Engineer: The target is a translation initiation factor SUI1 family protein from Chloroflexota.

Target sequence: MSNNKTVWSSEEGDLRKKQSASHTKSLPPQQQTIYLHRETSGRNGTPVSLVKNLVLSAEDMKALAKKLKQQCGTGGTIKDGVIEIQGEHRQKIAEILMKLGYKVKIAGG

Starting nanobody, numbered sequentially along the chain: QLQLVESGGGLVQAGGSMRLSCAASRNTSDMIVGWHRQAPGKQRELVAKIFRTITDYADSVKGRFTISRDNTKNTVYLQMNSLKVEDTAVYYCAAEDLDEGRTYWGQGTQVTVSS

Co-folded model of the target and the binder:
């Protein structure tokens, strides 16, 4: 739960500049730990693998998401800076991310 | 089929700089391209790698080496600054094609750092 008091919504341009320094450049993988979560969606409990805590330019995020979808053989999307891959693929996603140099933790069940 | 050709190695004094090039025979933009090095009597170790613009470095070279690419030339570079004697090694370019599950290697280029 975010309790940092709506910093996002108080100043449109200036706060975006202060908060969004990360969107100007991808951070090196060794500076971030990536969290892989599993969620279920829909009435059937369909699994979705979530890739969280990525600090990447828009171009790099799109390229990574495309590679993950290709390697997992499934669909996915990017939502609020999180890559969502249909299905349970956290182990495969972790392998790919570690090849790119990320530290990865598989969180949740 | 992919061929990788390294160039730019040689002899340099400690504290100096050198730039290595890895020219690929075709586009590698969808591959993980990296530099590895092997000093005499040691195991080959990763130095730096790049996927698109995502870069990663071994701790021993952070702040001194920079990996980059020129998409118009199918070439990946390793800029090496503040060179130390322990950087002496044969440097190999590698490209990992995740779709094929195959890694391609260059022949290597010698870098020798003298004190």
């Amino acid at each position: 739960m975010s309790n940092n008091k709506t910093v996002w919504s108080s100043e449109e341009g200036d706060l975006r500049k202060k908060q969004s320094a990360s969107h100007t450049k991808s951070l090196p993988p060794q500076q971030q730990t990536i969290y892989l979560h599993r969620e279920t969606s829909g009435r059937n409990g369909t699994p979705v693998s979530l890739v969280k805590n990525l600090v990447l330019s828009a171009e790099d995020m799109k390229a990574l998401a495309k590679k993950l979808k290709q390697q997992c053989g499934t669909g996915g999307t990017i939502k609020d800076g999180v890559i969502e891959i249909q299905g349970e693929h956290r182990q495969k996603i972790a392998e790919i991310l570690m090849k790119l140099g990320y530290k990865v933790k598989i969180a949740g069940g | 089929q992919l061929q990788l050709v390294e160039s730019g190695g040689g002899l340099v004094q400690a504290g100096g700089s050198m730039r290595l090039s890895c020219a690929a025979s075709r586009n590698t933009s969808d591959m993980i391209v990296g530099w590895h090095r092997q000093a005499p009597g040691k195991q080959r170790e990763l130095v730096a790698k790049i996927f698109r613009t995502i870069t990663d470095y071994a701790d021993s070279v952070k702040g001194r080496f920079t990996i980059s690419r020129d998409n118009t030339k199918n070439t990946v570079y390793l800029q090496m600054n503040s060179l130390k004697v322990e950087d002496t090694a044969v440097y190999y370019c590698a490209a990992e094609d995740l779709d094929e599950g195959r890694t391609y290697w260059g022949q290597g280029t010698q870098v020798t750092v003298s004190s």

Analyst: All structures and binding changes here are computed predictions, not measurements.

Engineer: Is binding better after K49V in the binder, or not?

Analyst: It's predicted to be worse. In CDR2, K49 hydrogen-bonds to the backbone of target K99 and rests against target L100. The mutant has no reliable pose, but valine is presumably too short and nonpolar to replace those contacts.

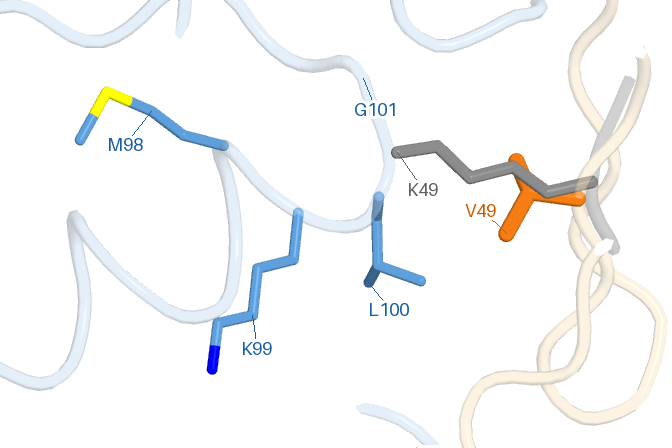
K49V beside target K99 and L100, with the old side chain gray, the new one orange and target residues blue. Only one of the repeated predictions is pictured each time, with dashes for its possible hydrogen bonds; only those that persist from model to model count as bonds in the text.

Engineer: How does L98Y alter the interaction?

Analyst: The predicted interaction is greatly diminished. L98 in CDR3 lies against target K67 and K99, whose long hydrocarbon stems suit leucine. Tyrosine's placement is uncertain, though its rigid ring may be too bulky.

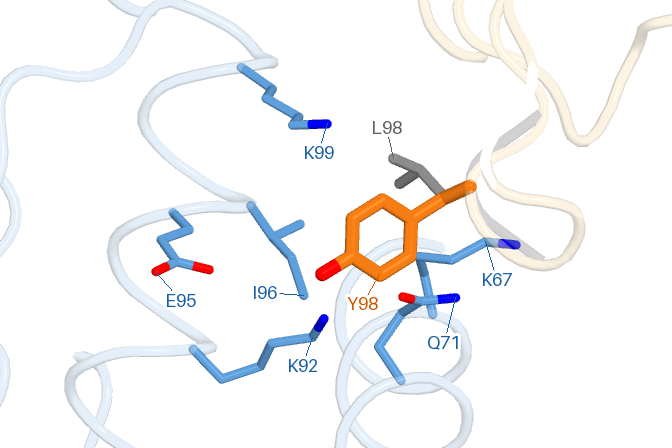
L98Y overlaid on the parent pose, near target K67, I96 and K99.

Engineer: Would ordering D99Q give me a better binder than I have now?

Analyst: No, a much worse one is expected. Binder D99, in CDR3, forms a salt bridge with target K67 and a hydrogen bond with target Q71. No dependable structure emerges, but glutamine may occupy that space without offering the lysine a countercharge.

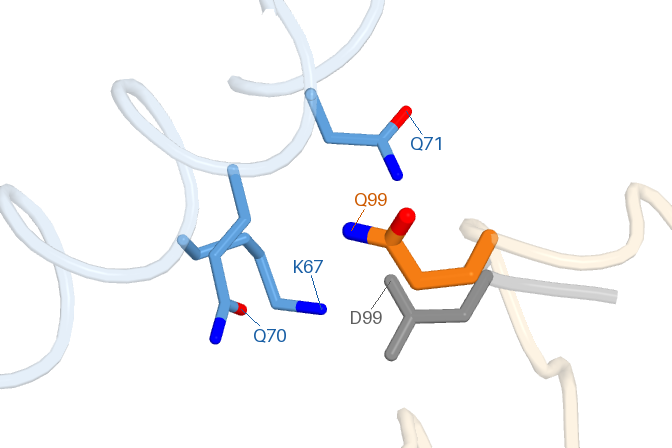
D99Q with target K67, Q70 and Q71.

Engineer: Is binding better after L98F?

Analyst: No, it's modelled as worse, and the new contacts are unclear. Phenylalanine lacks tyrosine's hydroxyl and still loses, suggesting that a ring fits against target K67 and K99 less well than leucine.

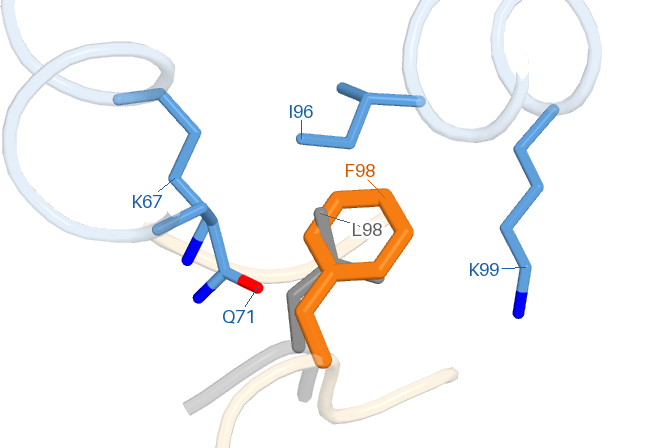
L98F among target K67, Q71, I96 and K99.

Engineer: What does I54H do to the interaction?

Analyst: It sharply weakens it in the prediction. I54 in CDR2 nestles among target P29, L56, D60 and Y102. The mutant can't be placed reliably, but a polar ring probably suits this largely hydrophobic patch poorly.

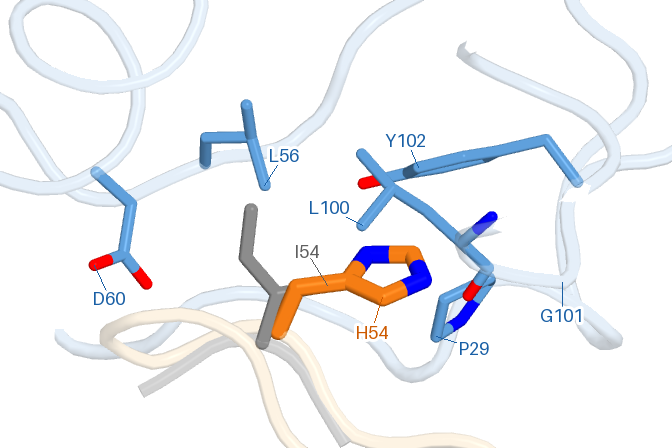
I54H overlaid on the parent pose, near target P29, L56, D60 and Y102.

Engineer: Would T55W give me a better binder?

Analyst: No, a worse one is predicted. T55 in CDR2 only grazes target P28 and P29, and tryptophan's position is uncertain, so the contacts don't explain the loss.

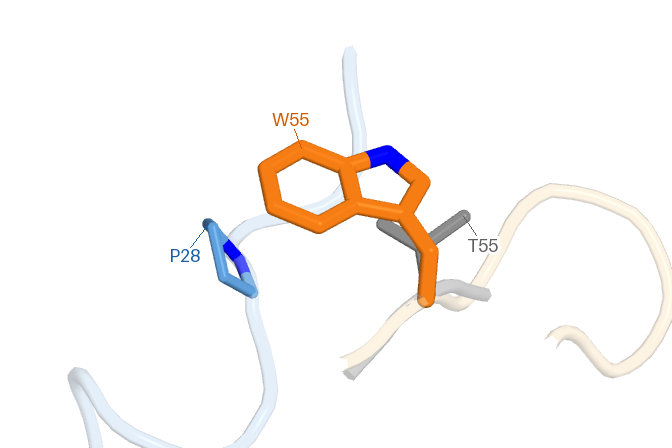
T55W beside target P28.

Engineer: Is binding better after I54M, or not?

Analyst: It's predicted to be far worse, with no trustworthy pose. Methionine is hydrophobic too, so the patch around target P29 and L56 may need isoleucine's compact, branched shape as well.

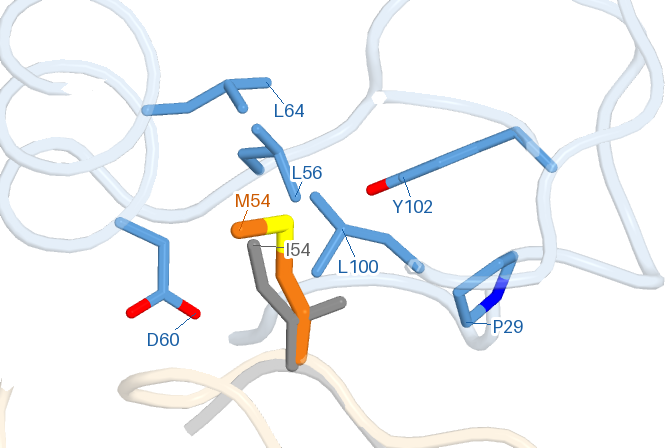
I54M overlaid on the parent pose, near target P29, L56, D60 and Y102.

Engineer: How does the T53R swap change the interaction?

Analyst: The modelled interaction is much diminished. T53 in CDR2 hydrogen-bonds to target D60. Arginine could in principle pair with that acid, but no convincing arrangement appears, perhaps because it is too long.

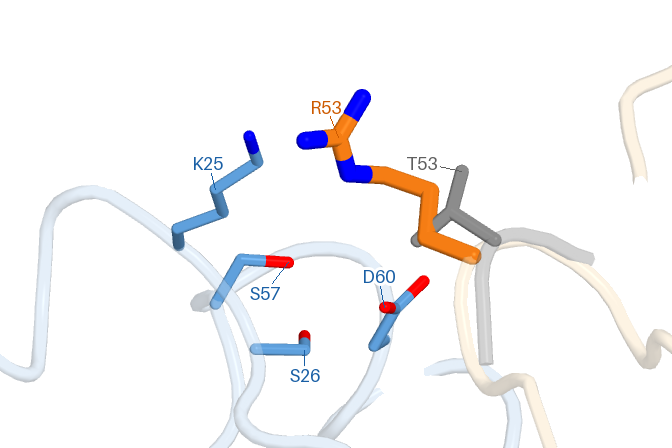
T53R overlaid on the parent pose, near target K25, S26, S57 and D60.

Engineer: Would ordering D56Y get me a better binder?

Analyst: Yes, a far better one by prediction, and it becomes the parent sequence. D56 in CDR2 touches target P29, Q30 and G101 and hydrogen-bonds to Q30. Tyrosine keeps only the packing against Q30 and G101. Its broad ring may cover that loop better, or it may help to remove a charge from the interface.

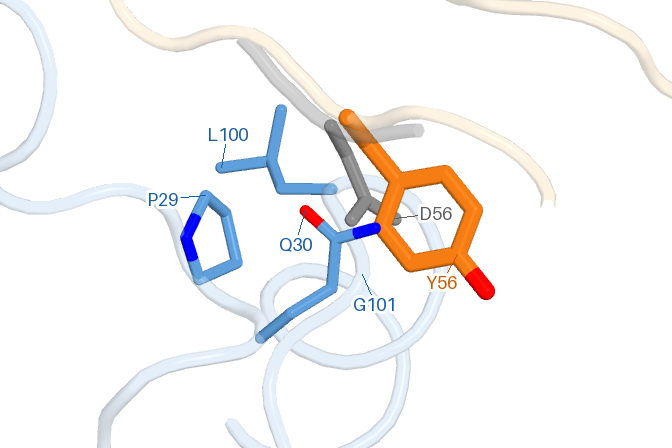
D56Y with target P29, Q30 and G101.

Engineer: On that parent sequence, is binding better after D99L?

Analyst: No, it's computed to be far worse. Leucine's side chain can't reproduce aspartate's bonds to target K67 and Q71. The pose is unresolved, but as with glutamine, uncharged bulk seems unwelcome.

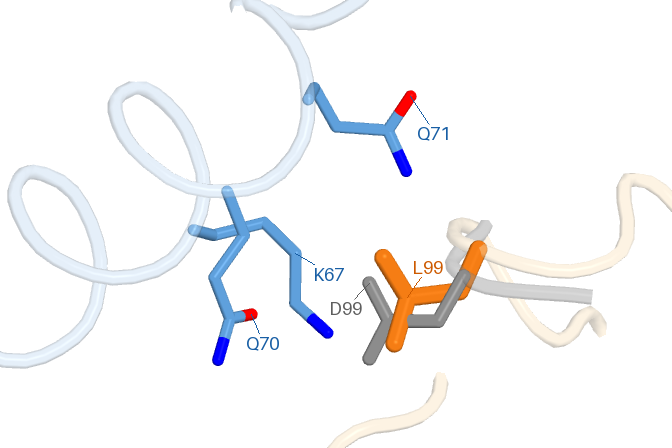
D99L with target K67, Q70 and Q71.

Engineer: How does K49T affect the interaction?

Analyst: The predicted interaction is greatly diminished, and the geometry is uncertain. Threonine can hydrogen-bond but is short like valine, which suggests that reaching the backbone of target K99 takes lysine's length.

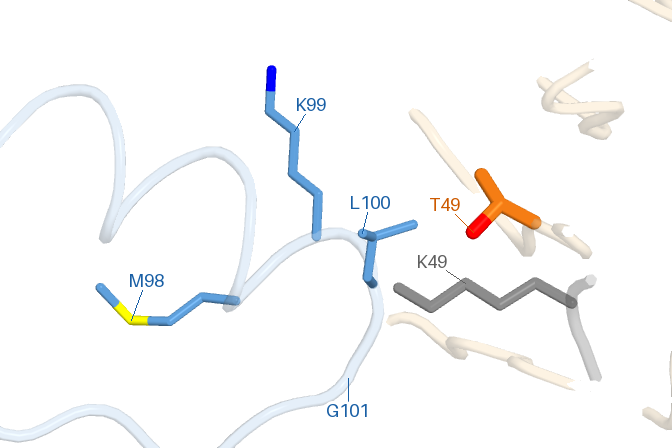
K49T beside target K99 and L100.

Engineer: Would I get a better binder by ordering Y57R?

Analyst: No, a roughly equivalent one is expected, so Y57 stays. This CDR2 residue hydrogen-bonds to target Q30 through its own backbone. Arginine does the same, which probably explains the tolerance.

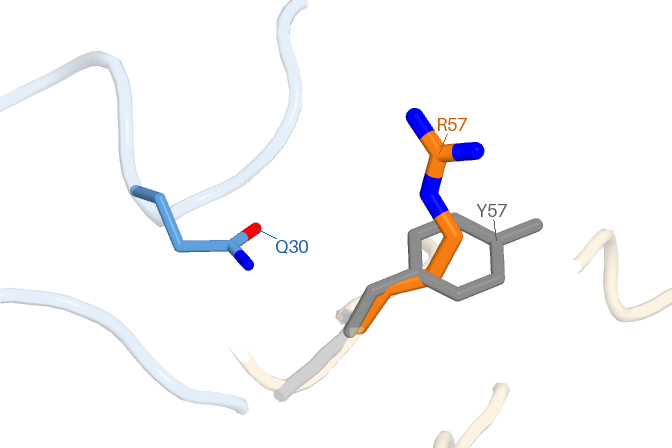
Y57R beside target Q30.

Engineer: Is binding better after D99G, or not?

Analyst: Not better; it's predicted to be about unchanged, and D99 stays. Its bonds to target K67 and Q71 vanish, but the backbones of binder G99 and D97 now hydrogen-bond to target K99, and D97 forms a salt bridge with target K67. Meanwhile binder D30 loses both its bonds to K67, and binder E96 stops packing against K99. Glycine may permit a compensating rearrangement that glutamine and leucine don't.

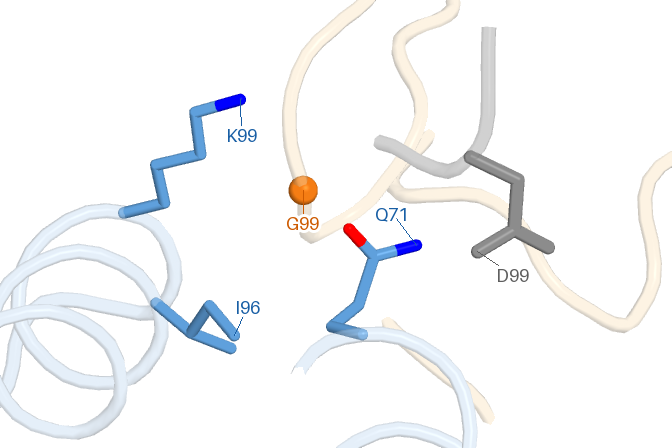
D99G with the parent overlaid on the new pose, near target Q71, I96 and K99.

Engineer: How does D30Y alter the interaction?

Analyst: It is much weaker in the prediction. D30 in CDR1 holds target K67 through a backbone hydrogen bond and a salt bridge. Tyrosine keeps only the former, while binder R52 gains a salt bridge with target E59. Since the D99G mutant loses D30's bridge without harm, the cause may be added bulk or less negative charge near K67.

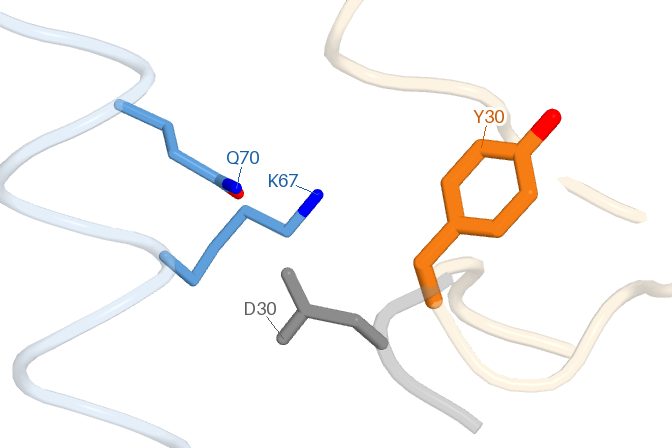
D30Y with target K67 and Q70.

Engineer: Would ordering T53S give me a better binder?

Analyst: Yes, a better one is predicted, and the swap joins D56Y in the parent sequence. Serine still hydrogen-bonds to target D60, now through its backbone. Shedding a methyl group may let the loop settle more comfortably, consistent with arginine's poor showing.

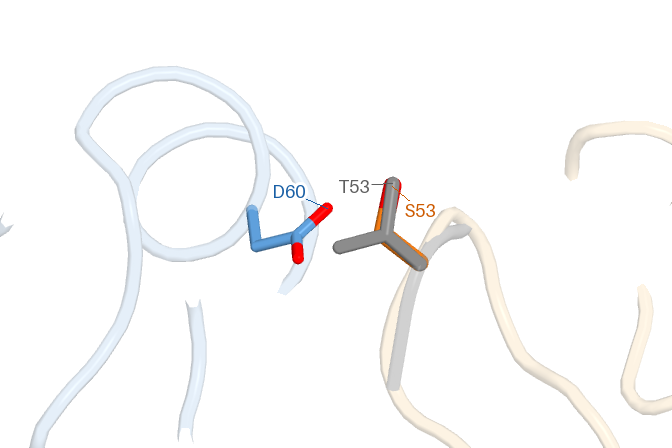
T53S with the parent overlaid on the new pose, beside target D60.

Engineer: Is binding better after R52S, or not?

Analyst: Better, yes, as modelled, so it is kept. R52 in CDR2 leans on target A63, whereas serine hydrogen-bonds to target D60. Binder F51 also gains contact with target L64, so the smaller residue may let the loop fit closer to that helix.

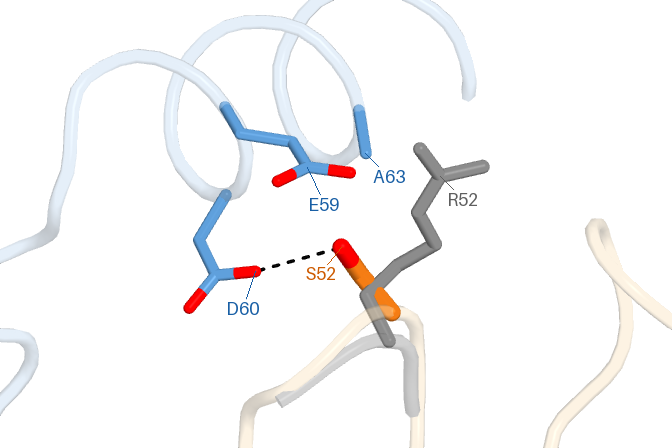
R52S with target E59, D60 and A63.

Engineer: Which design is best overall?

Analyst: The one carrying R52S, T53S and D56Y. It is predicted to bind far better than the start, with a confidently modelled interface.

Final sequence: QLQLVESGGGLVQAGGSMRLSCAASRNTSDMIVGWHRQAPGKQRELVAKIFSSITYYADSVKGRFTISRDNTKNTVYLQMNSLKVEDTAVYYCAAEDLDEGRTYWGQGTQVTVSS

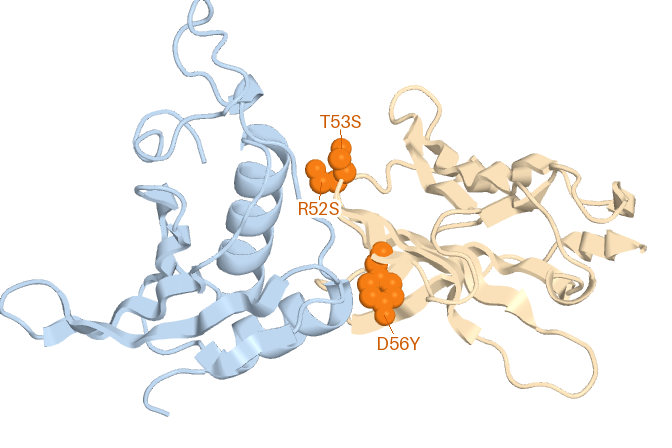
The final complex, with the target pale blue, the binder pale orange and the R52S, T53S and D56Y side chains as orange spheres.

Engineer: What does this target want from a binder?

Analyst: In CDR2, the predictions favor small polar residues at 52 and 53 beside target D60, isoleucine at 54 against target P29 and L56, tyrosine at 56 over target Q30 and G101, and lysine at 49 reaching the backbone of target K99. Around target K67, they favor leucine at binder position 98 and aspartates at 30 and 99, although the final model shows only a backbone bond for D30. Glycine at 99 and arginine at 57 are tolerated without gain. Binder I32 and F51 add packing, and E96 pairs with target K99, but no swap tests them.

The predictions argue against short side chains at 49, arginine at 53, histidine or methionine at 54, tryptophan at 55, tyrosine at 30, aromatic rings at 98 and uncharged bulk at 99.